Mutations in a nanobody designed against a gammaproteobacterial Hpt domain-containing protein

Target, an Hpt domain-containing protein from Gammaproteobacteria (possibly a single domain of it): MSVIDQEHAISLLGGHEVIYKKILQKFIDSVDAGSYSFTANDVNGDFDAVARIIHSVKGVSENVGAMKVKELAVVLDQQAKDHLTNDIISGIDGYNAAMAEACNEIRQILSL

Starting nanobody (VHH): EVQLVESGGGLVQAGGSLRLSCVASGIMNEDNIYAWYRQPPGNERDWVATIWEGQRYYADSVKGRFTVSRDNAKNTLYLQMNSLEPEDTATYYCWDVLDYIWGQGTLVTVSS

The two are predicted to dock like this:
């Protein structure tokens, strides 16, 4: 089963594969820049920044078709709204693993 | 921080026309992709139109009636809507696709 749901993501863009590939490349560039990364220290030290990252990932993961990442981000986003610091910290490893898996497949889709 | 603000919505009779505007607080990048979406009352957002590098893409339901355009000097995206039908009633959103930024929306109501 595919880690990246390309059909769903492309349908949100009106079926335009070329636009989808540009979105995938922007996502990889953002991951490489650390834009979606956070640590337990960040959760305890700059909670609002972590909450913003999680909220952004919830939206962007659907745009790229990373549906496992989206499912995790939905849970993390609710935990951020409820200020459940320890639950967010407990979820970081699962979040990082899902992101890595999505990035690996996206790089394959882009022939990187 | 780039923001998008939609305007131009309102009440219009079936068969009428409206032009929506989306003003960006920053410079609209020629490499970026901009889109219009709409959310009918009680429904999910639907893709309407996309503009990218001078190419324009439309949903089948609006082809021939709607035109998307941009004015880079004014940092403004437009949606010209002609021959409006009650089914076009929705909140219309503009979207900066590559930066993952949505506007707050402008309501269009088409009465019979």
């Amino acid at each position: 089963m595919s880690v990246i749901d390309q059909e769903h993501a492309i349908s949100l863009l009106g079926g335009h594969e070329v636009i989808y590939k540009k979105i995938l490349q922007k996502f990889i560039d953002s991951v490489d820049a650390g834009s979606y990364s956070f640590t337990a220290n960040d959760v305890n030290g700059d909670f609002d920044a972590v909450a913003r990252i999680i909220h952004s990932v919830k939206g962007v993961s659907e745009n790229v078709g990373a549906m496992k990442v989206k499912e995790l981000a939905v849970v993390l986003d609710q935990q951020a709204k409820d200020h459940l610091t320890n639950d967010i910290i407990s979820g970081i490893d699962g979040y990082n693993a899902a992101m890595a898996e999505a990035c690996n497949e996206i790089r394959q889709i882009l022939s990187l | 921080e780039v923001q998008l603000v939609e305007s131009g919505g309102g009440l219009v009779q079936a068969g009428g026309s409206l032009r929506l505007s989306c003003v960006a607080s920053g410079i609209m990048n020629e490499d970026n992709i901009y889109a219009w979406y709409r959310q009918p009352p009680g429904n999910e957002r639907d893709w309407v139109a996309t503009i990218w590098e001078g190419q324009r893409y439309y949903a089948d339901s609006v082809k021939g009636r709607f035109t998307v355009s941009r004015d880079n000097a004014k940092n403004t995206l437009y949606l010209q809507m002609n021959s409006l039908e009650p089914e076009d009633t929705a909140t219309y959103y503009c979207w900066d696709v590559l930066d993952y930024i949505w506007g707050q929306g402008t309501l269009v109501t088409v009465s019979s």

Numbering is sequential along each chain, not by an antibody scheme. The target site is mostly helical, with nonpolar Leu12, Leu13, Ile19, Ile23 and Val60, positively charged Lys22 and Lys26, and Gly59 and Asn63. Gly14 and His16 lie in a loop. The binder approaches with all three CDR loops and with framework residues Tyr37 and Trp47. All structures and effects on binding described here are computed, not measured. Each step mutates the best design so far and is compared with it.

Step 1. For the D31V + L98N variant, predicted binding deteriorates. Before mutation, binder Asp31 in CDR1 only grazes target Lys22, whereas Leu98 in CDR3 rests against target Lys22, Ile23 and Lys26. The variant has no reliable pose. Polar asparagine is plausibly a poor partner for isoleucine and the hydrocarbon stems of the lysines.

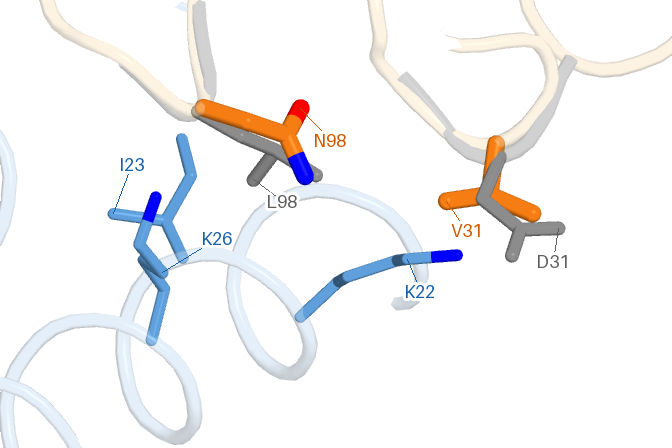
L98N and D31V on the earlier pose near target Lys22, Ile23 and Lys26, with old side chains gray, new ones orange and target residues blue. In every panel, a dashed line is a polar contact in that particular model; a bond that most other predictions lack is treated as absent in the text.

Step 2. The I33L + W52T + Y57G variant is predicted to perform worse than the best design so far. Binder Ile33 (CDR1) originally contacts target Ile19 and Lys22, while in CDR2, Trp52 covers target Val18 and Lys22, and Tyr57 covers His16 and Ile19. Removing two aromatic rings probably sacrifices packing without polar compensation, although the new pose is uncertain.

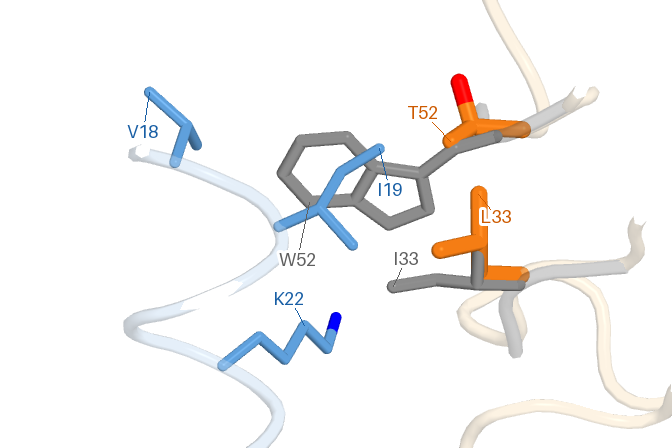
W52T and I33L on the earlier pose, with target Val18, Ile19 and Lys22.

Step 3. With I33E + L98F + Y100K, the binder is expected to be much looser. Charges replace binder Ile33 and CDR3 Tyr100, which lie against target Ile19 and Val60 respectively, and a rigid ring replaces Leu98. No dependable pose emerges, but placing charges on nonpolar surface may be costly.

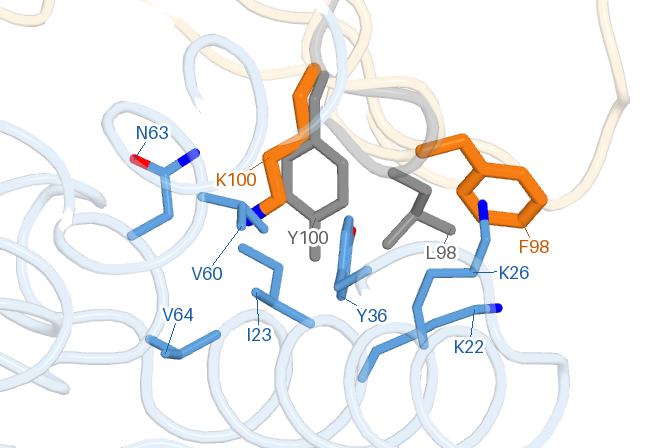
L98F and Y100K on the earlier pose, with target Lys22, Ile23, Lys26 and Val60.

Step 4. Under T50F + L98Y + Y100R, the modelled interface becomes weaker, and the binder cannot be placed with confidence. Binder Thr50 (CDR2) already touches target Ile19, so phenylalanine may crowd it. Tyrosine adds bulk at the Leu98 contact, and Arg100 brings positive charge toward a site that already carries two lysines.

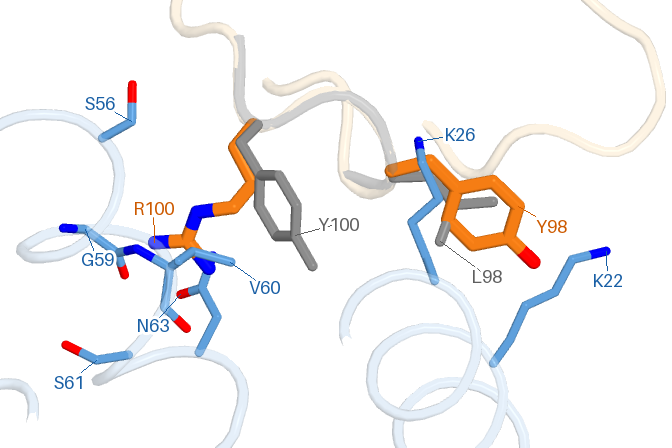
Y100R and L98Y on the earlier pose, with target Lys22, Lys26, Val60 and Asn63.

Step 5. W52E + D99E + Y100N is expected to improve binding. Binder Glu52 trades the tryptophan's packing for a salt bridge with target Lys22. In CDR3, Glu99 preserves the aspartate's salt bridge with target Lys26, and Asn100 keeps the contact with target Val60 while adding a hydrogen bond to Asn63. The new polar pairings probably help, though their shares cannot be separated. All three mutations are carried forward.

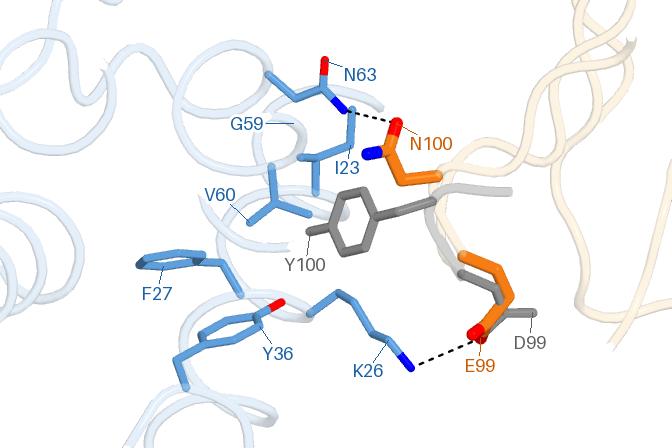
Y100N and D99E, with target Lys26, Val60 and Asn63.

Step 6. For the E30D + N32T + Y57R variant, predicted binding improves. Binder positions 30 and 32 in CDR1 make no persistent target contact before or after. Arg57 lies against target His16, as the tyrosine did, and also hydrogen-bonds to the Gly14 backbone, while binder Trp47 loses contact with His16. A long hydrogen-bond donor seems suited to this target loop. All three mutations are kept.

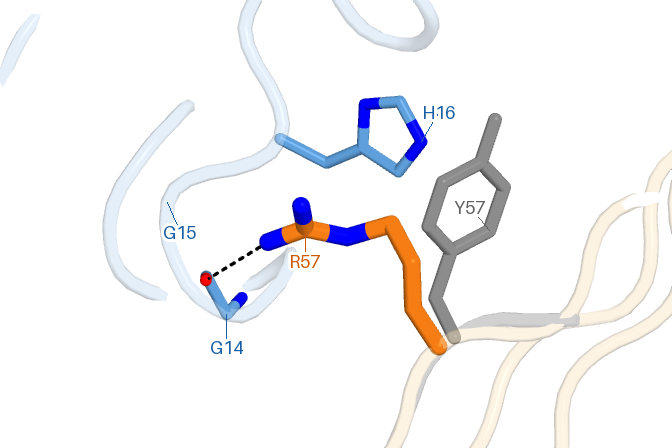
Y57R, with target Gly14, Gly15 and His16.

Step 7. The D31S + Q55G variant is predicted to perform better than the best design so far. Neither binder position, in CDR1 and CDR2 respectively, holds a steady target contact before or after. Elsewhere, binder Glu52 gains packing on target Ile19, and Arg57 gains a hydrogen bond to target His16. The effect may be indirect, through loop conformation. Both mutations are retained.

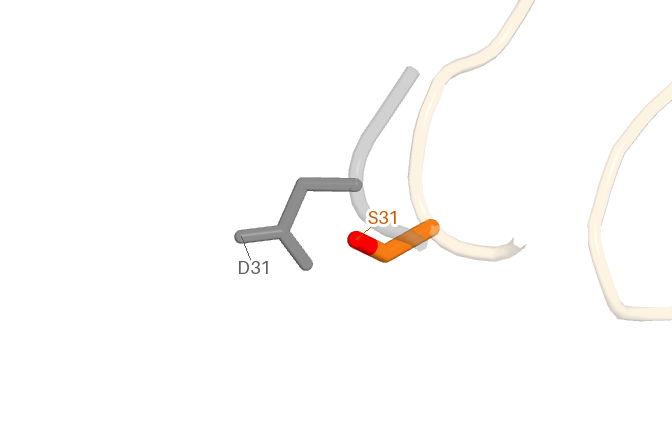
D31S, with no target residue close enough to be drawn.

Step 8. With R57T + W95L + L98E, the binder is expected to be far looser, and its pose is unresolved. Threonine shortens the side chain that reached target His16. Leucine replaces binder Trp95, the CDR3 ring spanning target Leu13 and Asn63. Glu98 could in principle pair with the target lysines, but it also puts charge where leucine covered target Ile23.

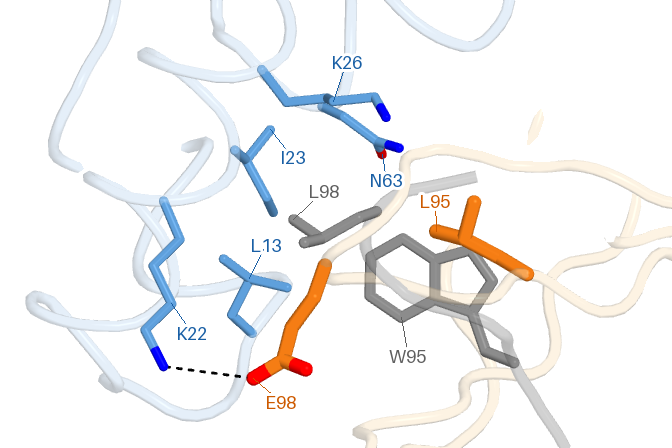
L98E and W95L, with target Leu13, Lys22, Ile23, Lys26 and Asn63.

Step 9. Under I33L + E52T, the modelled interface becomes much weaker. Both binder positions still touch target Ile19, but neutral Thr52 cannot form the salt bridge with target Lys22. That loss is the most evident explanation, although the altered branching of Leu33 may contribute.

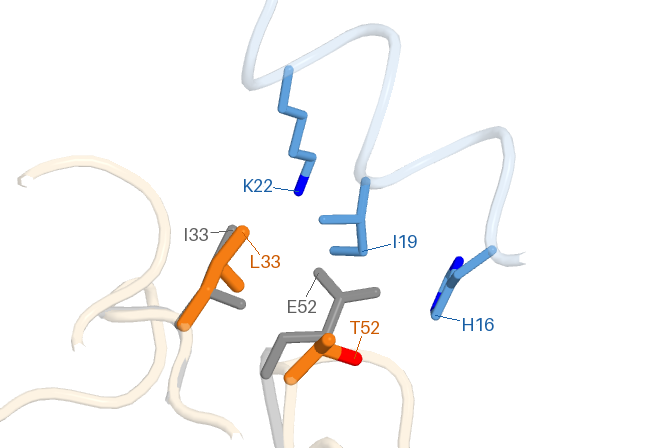
E52T and I33L, with target His16, Ile19 and Lys22.

Step 10. I33F + E52D + R57T is expected to weaken binding greatly. The pose shifts, and binder Phe33 meets target Lys22 and Ile23 instead of Ile19. Asp52 keeps the Lys22 salt bridge but leaves Ile19, and Thr57 loses target His16. In the binder framework, Tyr37 moves its hydrogen bond from the target Leu12 backbone to that of Leu13, Trp47 exchanges target Leu13 and Gly14 for His16, and Asp46 bonds to His16. The salt bridge alone is apparently insufficient.

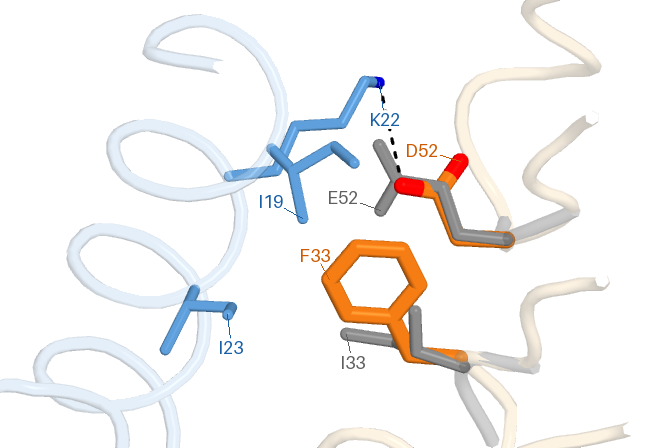
I33F and E52D with target Ile19, Lys22 and Ile23, the old binder laid onto the new pose.

Step 11. For the L98F + E99Q + N100F variant, predicted binding deteriorates sharply, and no trustworthy pose is found. Binder Gln99 lacks the charge that paired with target Lys26, and Phe100 has no side-chain group to hydrogen-bond with target Asn63. Phe98 also enlarges the residue facing target Ile23. Any of these could contribute.

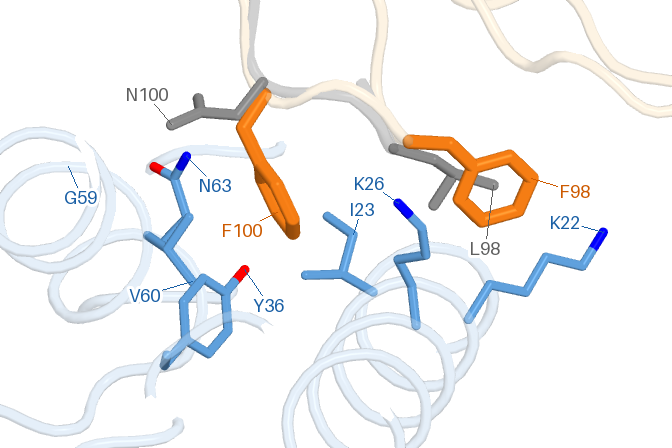
N100F and L98F, with target Ile23, Lys26, Val60 and Asn63.

Step 12. The W95V + N100Y variant is predicted to perform far worse than the best design so far. Binder Val95 loses the tryptophan's contacts with target Leu13 and Asn63. Tyr100 spreads across target Gly59, Val60 and Asn63, but without the asparagine's hydrogen bond. The bond to target His16 passes from binder Arg57 to Glu52. Wider packing at position 100 evidently does not offset these changes.

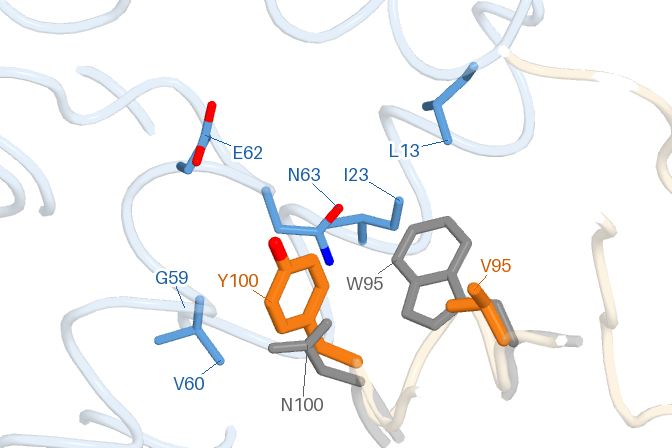
N100Y and W95V, with target Leu13, Gly59, Val60 and Asn63.

Step 13. With R57L + L98Y + E99R, the binder is expected to be looser. In a shifted pose, binder Leu57 leaves target His16 for Ile19. Tyr98 contacts target Ile23, Lys26, Phe27 and Val60 and hydrogen-bonds to Tyr36. Arg99 forfeits the salt bridge with target Lys26, which it would tend to repel. The binder's hydrogen bond to target Asn63 moves from Asn100 to the Val97 backbone. The tyrosine's new contacts seem not to repay the lost pairings.

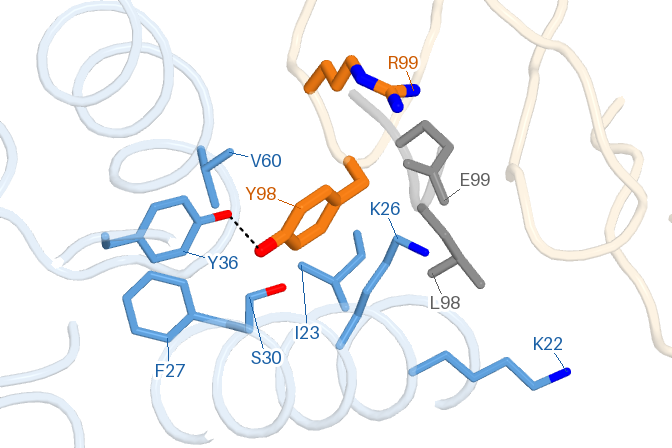
L98Y and E99R, with target Ile23, Lys26, Phe27, Tyr36 and Val60.

Step 14. Under E52D + L98F + N100G, the modelled interface becomes far weaker, with no well-defined pose. Aspartate shortens the binder's reach toward target Ile19 and Lys22, and glycine removes the side chain that met target Val60 and Asn63. Phenylalanine at binder position 98 again accompanies a loss, but never as the sole mutation.

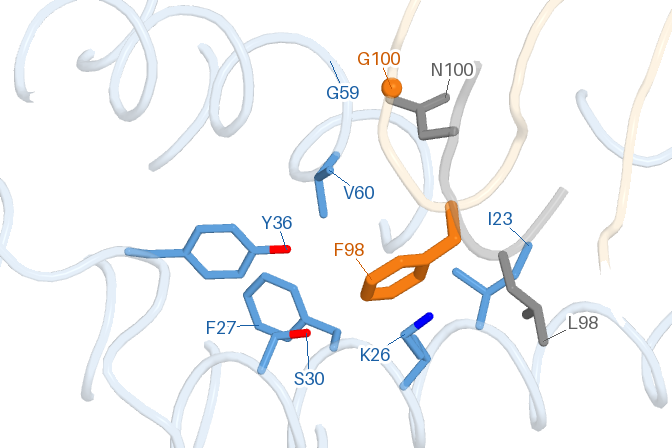
L98F and N100G, with target Ile23, Lys26, Gly59 and Val60.

Step 15. E53S + V97I + N100F is expected to weaken binding substantially. Binder Glu53 (CDR2), which initially paired with target Lys22, has no stable contact by this point, nor does serine. In CDR3, Ile97 adds target Ile19 to the valine's contact with Ile23. Phe100 touches target Ile23, Val60 and Asn63 but loses the hydrogen bond. That loss, or crowding around Ile23, may outweigh the added packing.

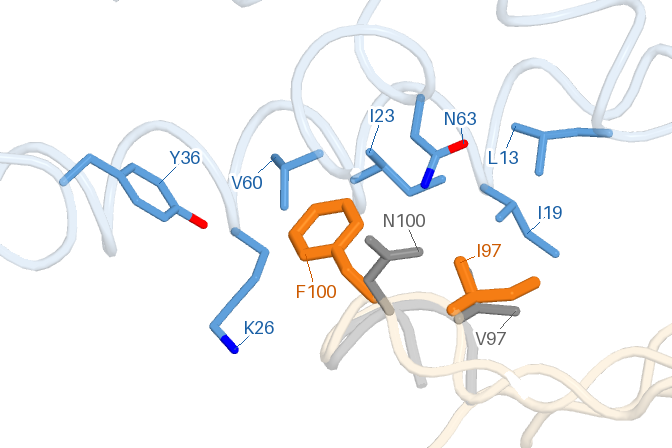
N100F and V97I, with target Ile19, Ile23, Val60 and Asn63.

Step 16. For the I33G + R57K + L98I variant, predicted binding deteriorates markedly. Binder Gly33 scarcely reaches target Ile19, and Lys57 touches target His16 without the arginine's hydrogen bond. Ile98 keeps the leucine's packing and adds Ile19. Hydrogen bonds appear from binder Ser31, Thr50 and Glu52 to target Lys22, Leu13 and His16 respectively, so a simple loss of contacts does not explain the result.

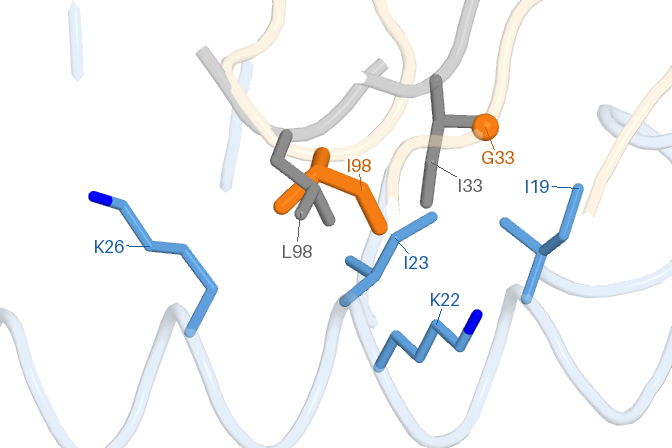
L98I and I33G, with target Ile19, Lys22, Ile23 and Lys26.

Step 17. The R57Q + N100A variant is predicted to perform much worse than the best design so far. Binder Gln57 and Ala100 still touch target His16 and Val60, but the hydrogen bonds to His16 and Asn63 disappear. Binder Trp47 gains contact with His16, while Ile33 loses target Ile19. This suggests that touching these sites is no substitute for bonding to them.

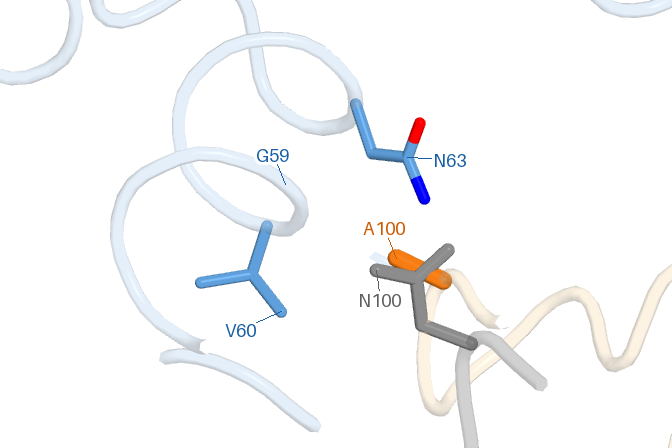
N100A, with target Gly59, Val60 and Asn63.

Step 18. With W95L + V97G + N100D, the binder is expected to be much looser, and its placement is uncertain. The first two mutations strip binder bulk from target Leu13 and Ile23. Asp100 resembles asparagine in shape, but cannot donate a side-chain hydrogen bond to target Asn63 and puts charge beside Val60.

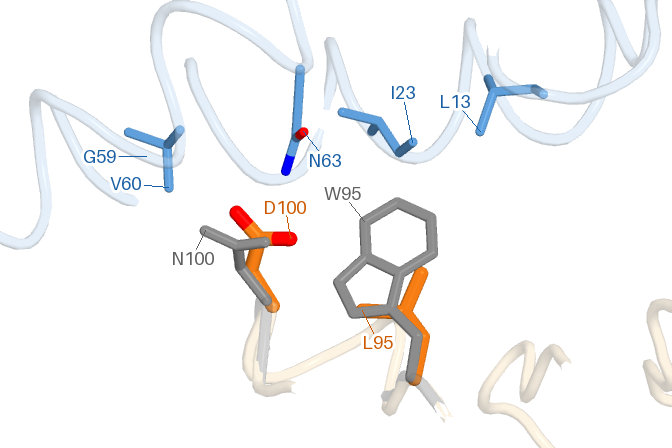
N100D and W95L on the earlier pose, with target Leu13, Ile23, Val60 and Asn63.

Step 19. Under I33D + R57S, the modelled interface becomes far weaker. Binder Asp33 stays on target Ile19 and gains a salt bridge with Lys22. Ser57 retains a hydrogen bond to target His16 but loses the packing, while binder Thr50 and Glu52 gain contacts with His16. The contacts do not readily explain the outcome, although charge against Ile19 may be unfavorable.

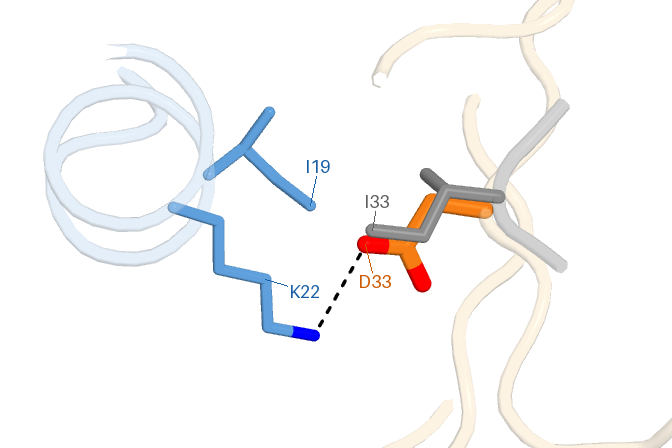
I33D, with target Ile19 and Lys22.

The best design overall comes from step 7 and carries E30D + D31S + N32T + W52E + Q55G + Y57R + D99E + Y100N. It has a confidently modelled interface and is predicted to bind far better than the starting nanobody.

Final sequence: EVQLVESGGGLVQAGGSLRLSCVASGIMNDSTIYAWYRQPPGNERDWVATIEEGGRRYADSVKGRFTVSRDNAKNTLYLQMNSLEPEDTATYYCWDVLENIWGQGTLVTVSS

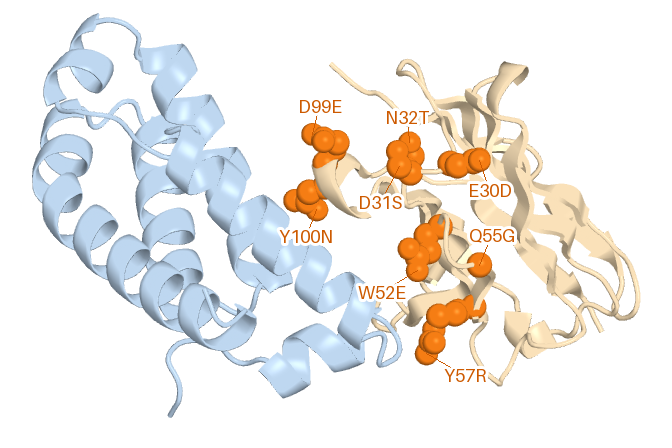
The final complex, with the target pale blue, the binder pale orange and side chains that differ from the start as orange spheres.

Because every step combines mutations, preferences at single positions are inferences. The predictions favor a nonpolar core in which binder Ile33 meets target Ile19, Val97 and Leu98 cover target Ile23 and the neighboring lysine stems, and the large ring of Trp95 spans target Leu13 and Asn63. In the framework, binder Trp47 rests on target Leu13 and Gly14, and Tyr37 bonds to the target Leu12 backbone.

Around this core, the predictions favor side chains that make specific polar pairings. Glutamates at binder positions 52 and 99 pair with target Lys22 and Lys26. Arginine at binder position 57 both lies against and hydrogen-bonds to target His16, and asparagine at position 100 touches target Val60 while bonding to Asn63.

The predictions disfavor variants that shrink binder Trp95, put charge or aromatic bulk at binder positions 33 or 98, neutralize or reverse the two glutamates, or replace Arg57 or Asn100, even with similar residues. Extra contacts elsewhere do not appear to make up for these changes.